A leucine on the opening helix of the target, flanked by charged and polar neighbours, sat in the middle of the binding site. The target was RcdA, an HTH-type transcriptional regulator from Burkholderiaceae, and the binder was a 77-residue minibinder that met it mainly through two helices.

Target sequence: MTRVRAALRRQDFVDAAVEVIAAHGVAGATTRRIAEAAGCPLASLHYVFHTKDDLFDAVYESLFDLLAMNAPADSEFRSFGELAGWQLRKMVEWLVQHPSYARAQSELIQWAERHRPDFALKTYVQTLERTIAYLGKCAPQVNHGAIESVARMSIILIDGLLNSWQGDTNIHQLRANLDHASSALEAFATSLSSSTVQT

Starting binder: SPFNMSRAEFREFLYSVLDELEANLGDDLSEDDAAALKSAIQEFAAFQSQPAAAKDPAGQKALYDKVQAIKDRILSS

Modelled complex:
């Protein structure tokens, strides 16, 4: 019970941080603003998170935990291409439905690339590892090289789609770009699995 | 009638569920049950991050009912 109660408190502060970052950027996301948004004393925030970096790590981890919760448990897909296209759509659709998370993620990544390259690298490596693990679980018959290539391309496409969307906030253009990106990723994944089968 | 809880009211509901489980089970919660509760906490966070126009009463009720079902299952085992 103690671990679940701690998880609820931790999530309260993560949610508040997401809202503050989305509204004020990373530089404006002071621990005081985050504690105020959570409706909690500042001392409570410092008890849960020793540093602001620990809080930002938790914000990023929460995104991946939520995306993983919506993954199919079994192989409903007829091909690796279908899986690849579907997972890209699910990740982007989730972010469209959660615009504070999408904005906060974009702000954190851009800030980290400029000011905390160690955090940016750590975040990229964790994202890649989780994506590889997910695709490998759903398609255990596909070789690791193909899994990794599709995972890397998925990250590239999501980052590009979000960056384009943040500029114009045009949902219709985002959905059109997602359709093209998903089709391209499906074709790429198919080419990798077809090469394996040809021998 | 439309189901309508504020963020603060739903947060209080989540704490009340944990209080009830703790009163009946203490700290003795299985890993699967703990994971189900943590998953529901994250779903609440995701729901609250949506634009106000997308936070409909049906979606909020579905999440409330899911948390109640998890609690009831844990208490009946």
């Amino acid at each position: 019970m103690t671990r679940v109660r701690a998880a609820l408190r931790r999530q309260d502060f993560v949610d508040a941080a997401v809202e503050v970052i989305a509204a004020h950027g990373v530089a404006g996301a002071t621990t005081r603003r985050i504690a105020e948004a959570a409706g909690c004393p500042l001392a409570s925030l410092h008890y849960v998170f020793h540093t602001k970096d620990d809080l930002f790590d938790a914000v990023y981890e929460s995104l991946f935990d939520l995306l993983a919760m919506n993954a199919p448990a079994d192989s409903e897909f007829r091909s690796f291409g279908e899986l690849a296209g579907w997972q890209l759509r699910k990740m982007v659709e989730w972010l469209v439905q959660h615009p504070s998370y999408a904005r906060a993620q974009s702000e954190l990544i851009q800030w980290a690339e400029r000011h905390r390259p160690d955090f940016a690298l750590k975040t990229y490596v964790q994202t890649l590892e989780r994506t590889i693990a997910y695709l490998g679980k759903c398609a255990p018959q596909v070789n690791h090289g193909a899994i990794e290539s599709v995972a890397r391309m998925s990250i590239i496409l999501i980052d590009g789609l979000l960056n384009s969307w943040q500029g114009d906030t045009n949902i219709h253009q985002l959905r059109a770009n997602l359709d093209h990106a998903s089709s391209a990723l499906e074709a790429f994944a198919t080419s990798l699995s077809s090469s394996t089968v040809q021998t | 009638s439309p189901f309508n809880m504020s963020r603060a009211e739903f947060r209080e509901f989540l704490y009340s569920v944990l209080d009830e489980l703790e009163a009946n089970l203490g700290d003795d919660l299985s890993e699967d049950d703990a994971a189900a509760l943590k998953s529901a906490i994250q779903e609440f966070a995701a729901f609250q991050s949506q634009p106000a126009a997308a936070k409909d009463p049906a979606g909020q009720k579905a999440l409330y009912d899911k948390v109640q079902a998890i609690k009831d299952r844990i208490l009946s085992s």

Every structure and outcome here was a computational prediction, not a laboratory measurement. Each round compared a variant with the parent sequence, meaning the best design up to that point.

## Round 1: S39E

Binder S39, in helix 2, only grazed target M69. The S39E swap left predicted affinity about level, and the parent sequence stayed. Glutamate also just brushed M69, which suggested a peripheral position.

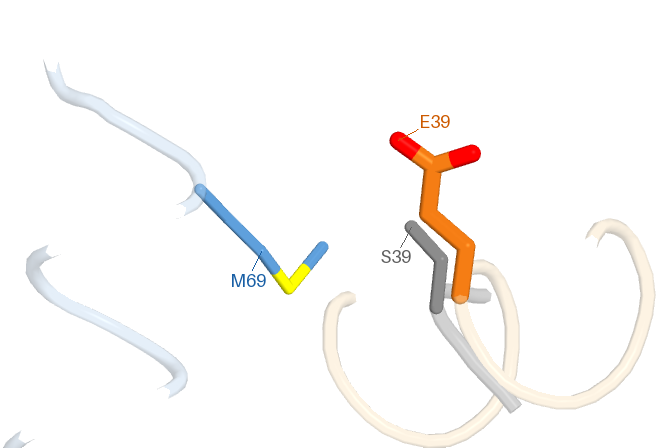
S39E beside target M69, with the old side chain gray, the new one orange and the target's residues blue. Each close-up shows one of several predicted models, with close polar atoms joined by dashes; only those that persist from model to model count as bonds in the text.

## Round 2: Q42A

Q42A trimmed a helix 2 glutamine that hydrogen-bonded to target D65 and lay against D65 and L66. Computed affinity remained much as it was, so the swap was not kept. Alanine made no consistent target contact, implying that the glutamine had contributed little.

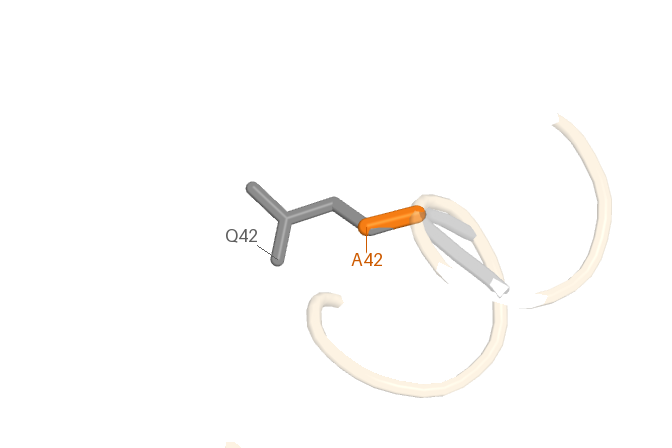
Q42A, with the old binder laid onto the new pose and no target residue near enough to draw.

## Round 3: R11P

Binder R11, in helix 1, rested on target D12 and formed a salt bridge with it. In the R11P variant, predicted recognition of the target was poorer, and arginine stayed. No reliable pose emerged. Proline lacks a backbone amide hydrogen and probably disturbed the helix.

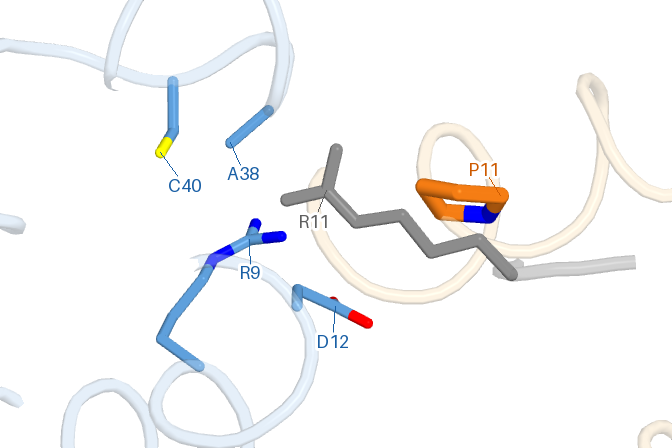
R11P with target R9, D12, A38 and C40.

## Round 4: L21F

Binder L21, in helix 1, leaned on target M1. With L21F in place, the target was predicted to be engaged less well than by the parent sequence, which was retained. The variant could not be placed with confidence, so a poor fit for the rigid ring was only a guess.

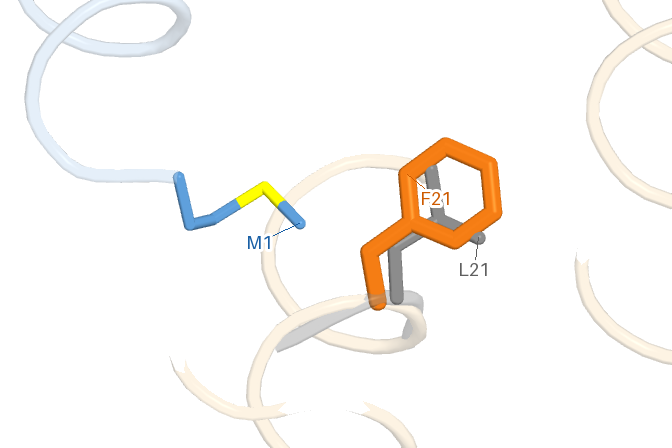
L21F near target M1, with the variant laid onto the earlier pose.

## Round 5: A34F

Binder A34, in helix 2, scarcely reached target V4. With A34F installed, the design was expected to be a superior binder, and it became the parent sequence. The ring lay against target R3 and V4, while binder G26 and D27 gained hydrogen bonds to the backbone at the target's N-terminus. Binder K38 and A46 lost some contacts, but the longer reach at position 34 plausibly outweighed that.

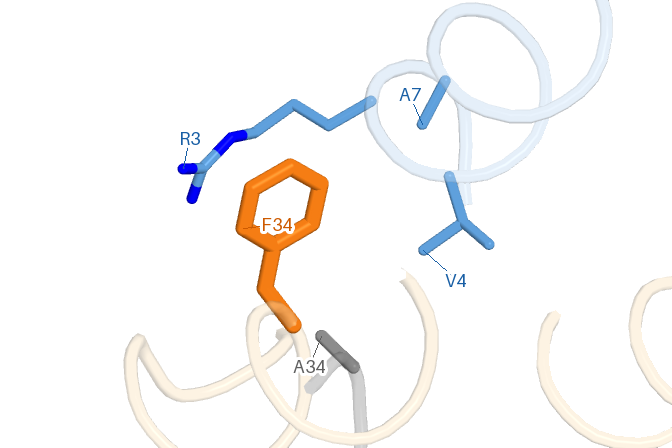
A34F with target R3, V4 and A7.

## Round 6: R11Y

R11Y replaced the helix 1 arginine that paired with target D12. Predicted binding went up, and the swap was carried forward. Tyrosine spread across target L8, Q11, D12 and D15 and hydrogen-bonded to D15, while binder R7 took over the salt bridge to D12. A broad ring with a polar tip seemed to suit this mixed hydrophobic and acidic surface.

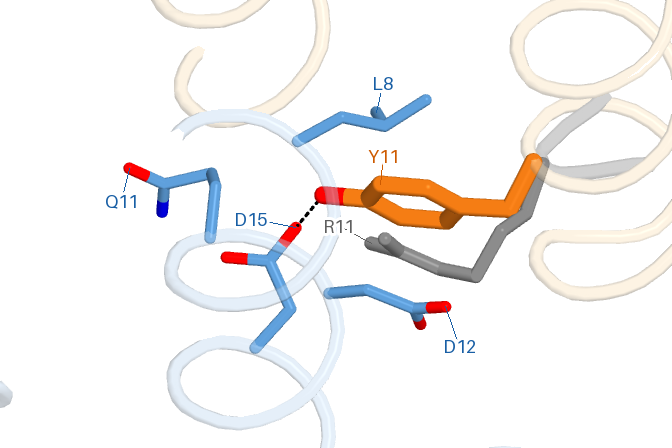
R11Y with target L8, Q11, D12 and D15, the old binder laid onto the new pose.

## Round 7: R7K

Binder R7, in helix 1, formed salt bridges with target D12 and E19 and hydrogen bonds to the backbone of target D12 and A37. R7K brought a loss of predicted affinity and was set aside. Lysine kept only the E19 bridge, probably because its single amine could not span partners as arginine's guanidinium group had.

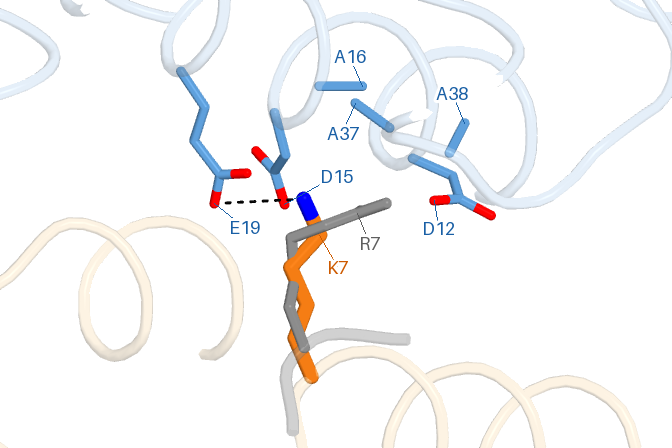
R7K with target residues including D12, E19 and A37.

## Round 8: Q42L

Binder Q42 now rested on target M69. Q42L left modelled affinity essentially unchanged, and the parent sequence stood. Leucine touched target D65, L66 and M69. As with alanine, a different set of contacts seemed to matter little here.

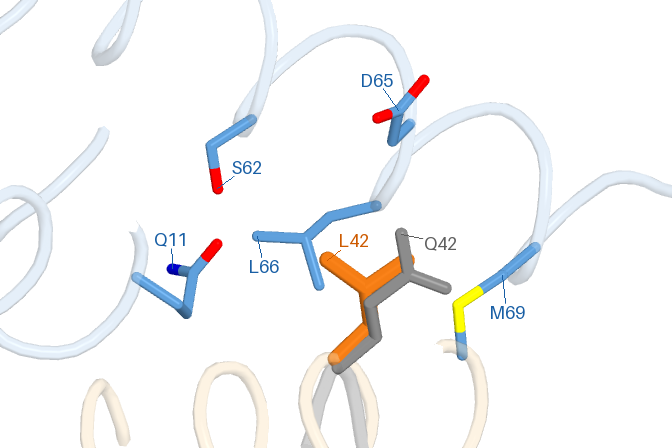
Q42L with target residues including D65, L66 and M69.

## Round 9: L18F

Binder L18, in helix 1, nestled among target M1, V4, R5 and L8. In the L18F variant, predicted recognition was far poorer, so leucine stayed. The variant had no dependable pose. The likeliest reading was that this snug space could not take an aromatic ring.

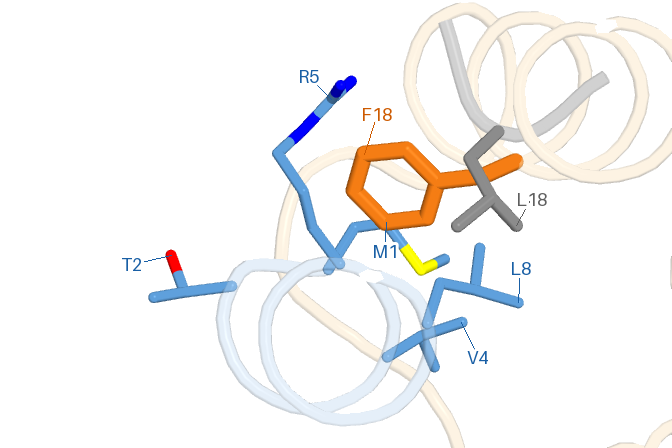
L18F with target M1, T2, V4, R5 and L8.

## Round 10: R7K, F34E and Q42L

Three swaps came together: R7K, F34E and Q42L. Beforehand, binder R7 had engaged target D12, E19 and A37, F34 had covered target R3 and V4, and Q42 had touched target M69. With all three in place, the target was predicted to be engaged better, and this variant became the parent sequence.

Binder E34 still lay against R3 and V4 and formed a salt bridge with R3, as binder E31 lost its own. K7 held only E19, and L42 met D65, L66 and M69. Alone, R7K had lowered predicted binding and Q42L had been neutral, which made the new charge pair an appealing explanation. F34E was never tried alone, however, so the gain belonged to the combination.

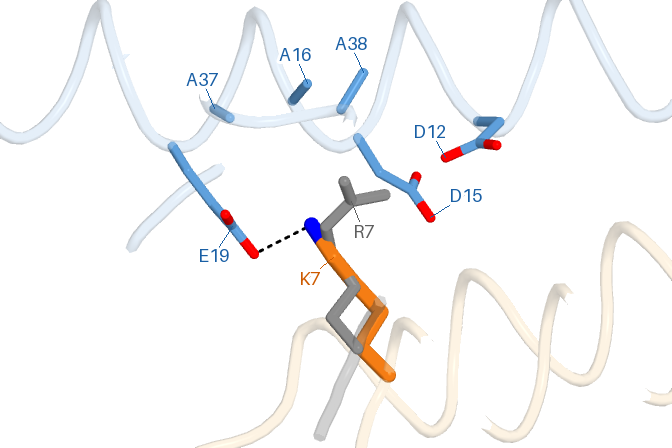
The R7K swap of this round, with target residues including D12, E19 and A37.

## Round 11: S49N

Binder S49, at the end of helix 2, sat against target H98 and Y101. With S49N installed, the design was expected to be a far inferior binder, and serine stayed. Asparagine kept Y101 and hydrogen-bonded to target D15 but gave up H98. The small serine perhaps fitted this corner in a way that a new hydrogen bond could not replace.

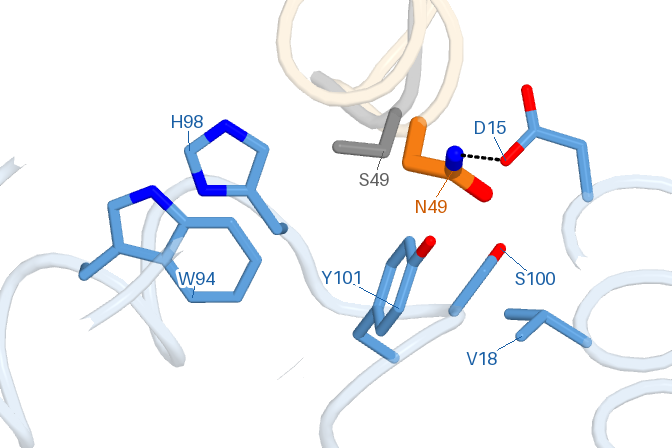
S49N with target residues including D15, H98 and Y101.

## Round 12: A45H

A45H enlarged a helix 2 alanine that touched target Q11. Predicted binding dropped sharply, and the swap was discarded. Histidine hydrogen-bonded to Q11 and pressed against target Q11, D15 and L66. These added contacts did not explain the loss, though crowding or the cost of burying a polar ring might have.

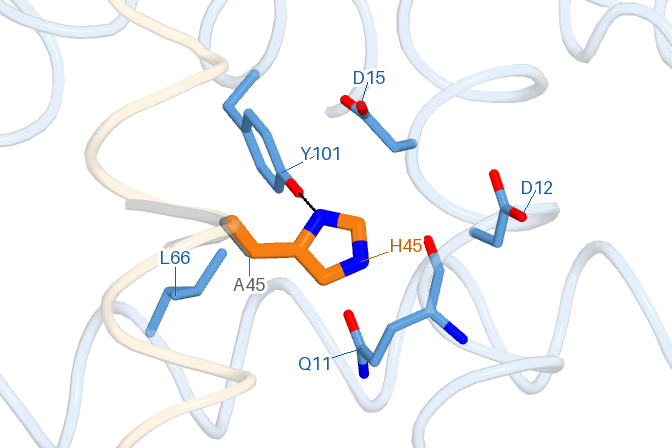
A45H with target residues including Q11, D15 and L66.

## Round 13: Y15Q

Binder Y15, in helix 1, covered target L8 and hydrogen-bonded to target D12. Y15Q caused a large loss of predicted affinity, so tyrosine stayed. Glutamine still touched L8 but bonded to target R5 instead, and binder L18 slipped off L8. The ring had probably both supported the packing around L8 and aimed its hydroxyl at D12.

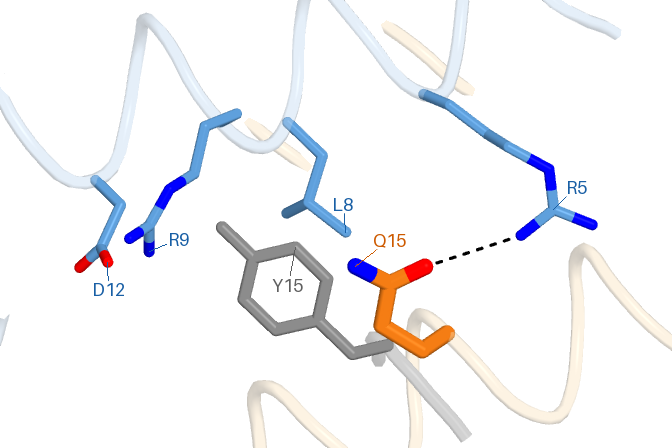
Y15Q with target R5, L8, R9 and D12.

## Round 14: S49H

S49H again replaced the binder serine lying against target H98 and Y101. It weakened computed affinity and was not kept. Histidine hydrogen-bonded to target D15 and touched D15, V18 and Y101. Like asparagine, it traded H98 for D15, apparently a poor exchange, although the contacts did not show why the bulkier residue cost less.

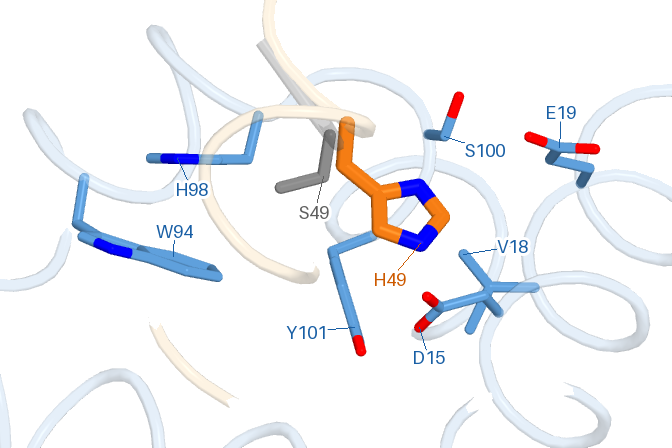
S49H with target residues including D15, V18, H98 and Y101.

## Round 15: I41R

Binder I41, in helix 2, fitted against target L8 and Q11. In the I41R variant, predicted recognition was much poorer, and isoleucine stayed. The pose was uncertain, but a long, charged side chain would likely have disrupted the hydrophobic cluster around L8.

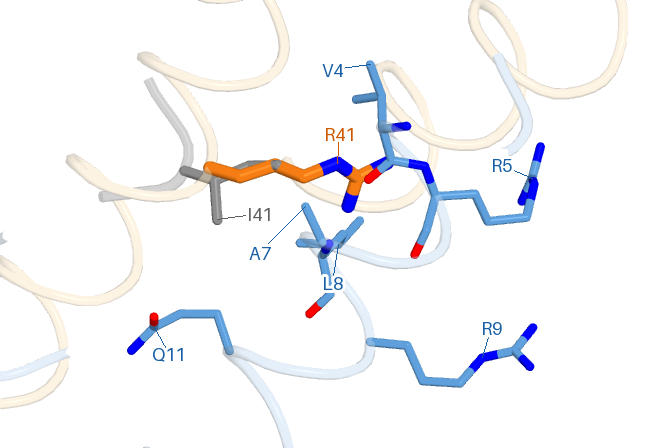
I41R with target residues including V4, L8 and Q11, the variant laid onto the earlier pose.

## Round 16: K38Y

Binder K38, in helix 2, lay along target R3, V4 and A7, with its positive charge near that of R3. With K38Y in place, modelled engagement was worse than for the parent sequence, which was kept. Tyrosine touched the same residues, but binder E34 no longer nestled against R3. Disturbing that neighbour may have cost more than relieving the repulsion saved.

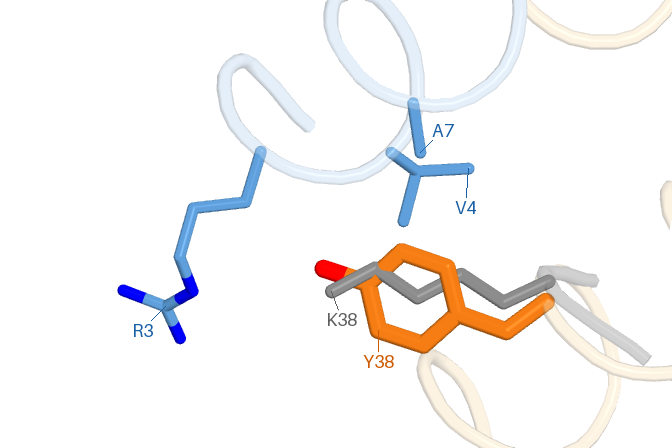
K38Y with target R3, V4 and A7.

## The resulting design

The best design overall was the round 10 variant, carrying R7K, R11Y, A34E and Q42L relative to the start. It ranked far above the start in predicted binding, and its interface was modelled with confidence.

Final binder: SPFNMSKAEFYEFLYSVLDELEANLGDDLSEDDEAALKSAILEFAAFQSQPAAAKDPAGQKALYDKVQAIKDRILSS

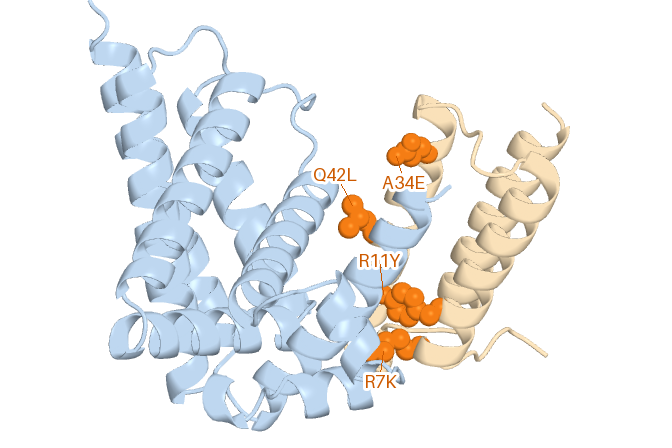
The whole final complex, with the target pale blue, the binder pale orange and the side chains that differ from the start as orange spheres.

## What the target wanted

The predictions favored close-fitting aliphatic side chains at binder L18, L21 and I41, over the hydrophobic strip of target M1, V4 and L8. They also favored tyrosines at binder positions 11 and 15, covering L8 while bonding to target D15 and D12. At binder position 34, the better designs had a side chain long enough to reach target R3 and V4. Arginine beat lysine at binder position 7 when compared alone, even though the best design carried lysine. Binder positions 39 and 42 tolerated the swaps tried.

Within the binder, the predictions argued against proline at 11, aromatic rings at 18, 21 and 38, and arginine at 41. Positions 45 and 49 were best left small, even when a larger side chain offered a new hydrogen bond.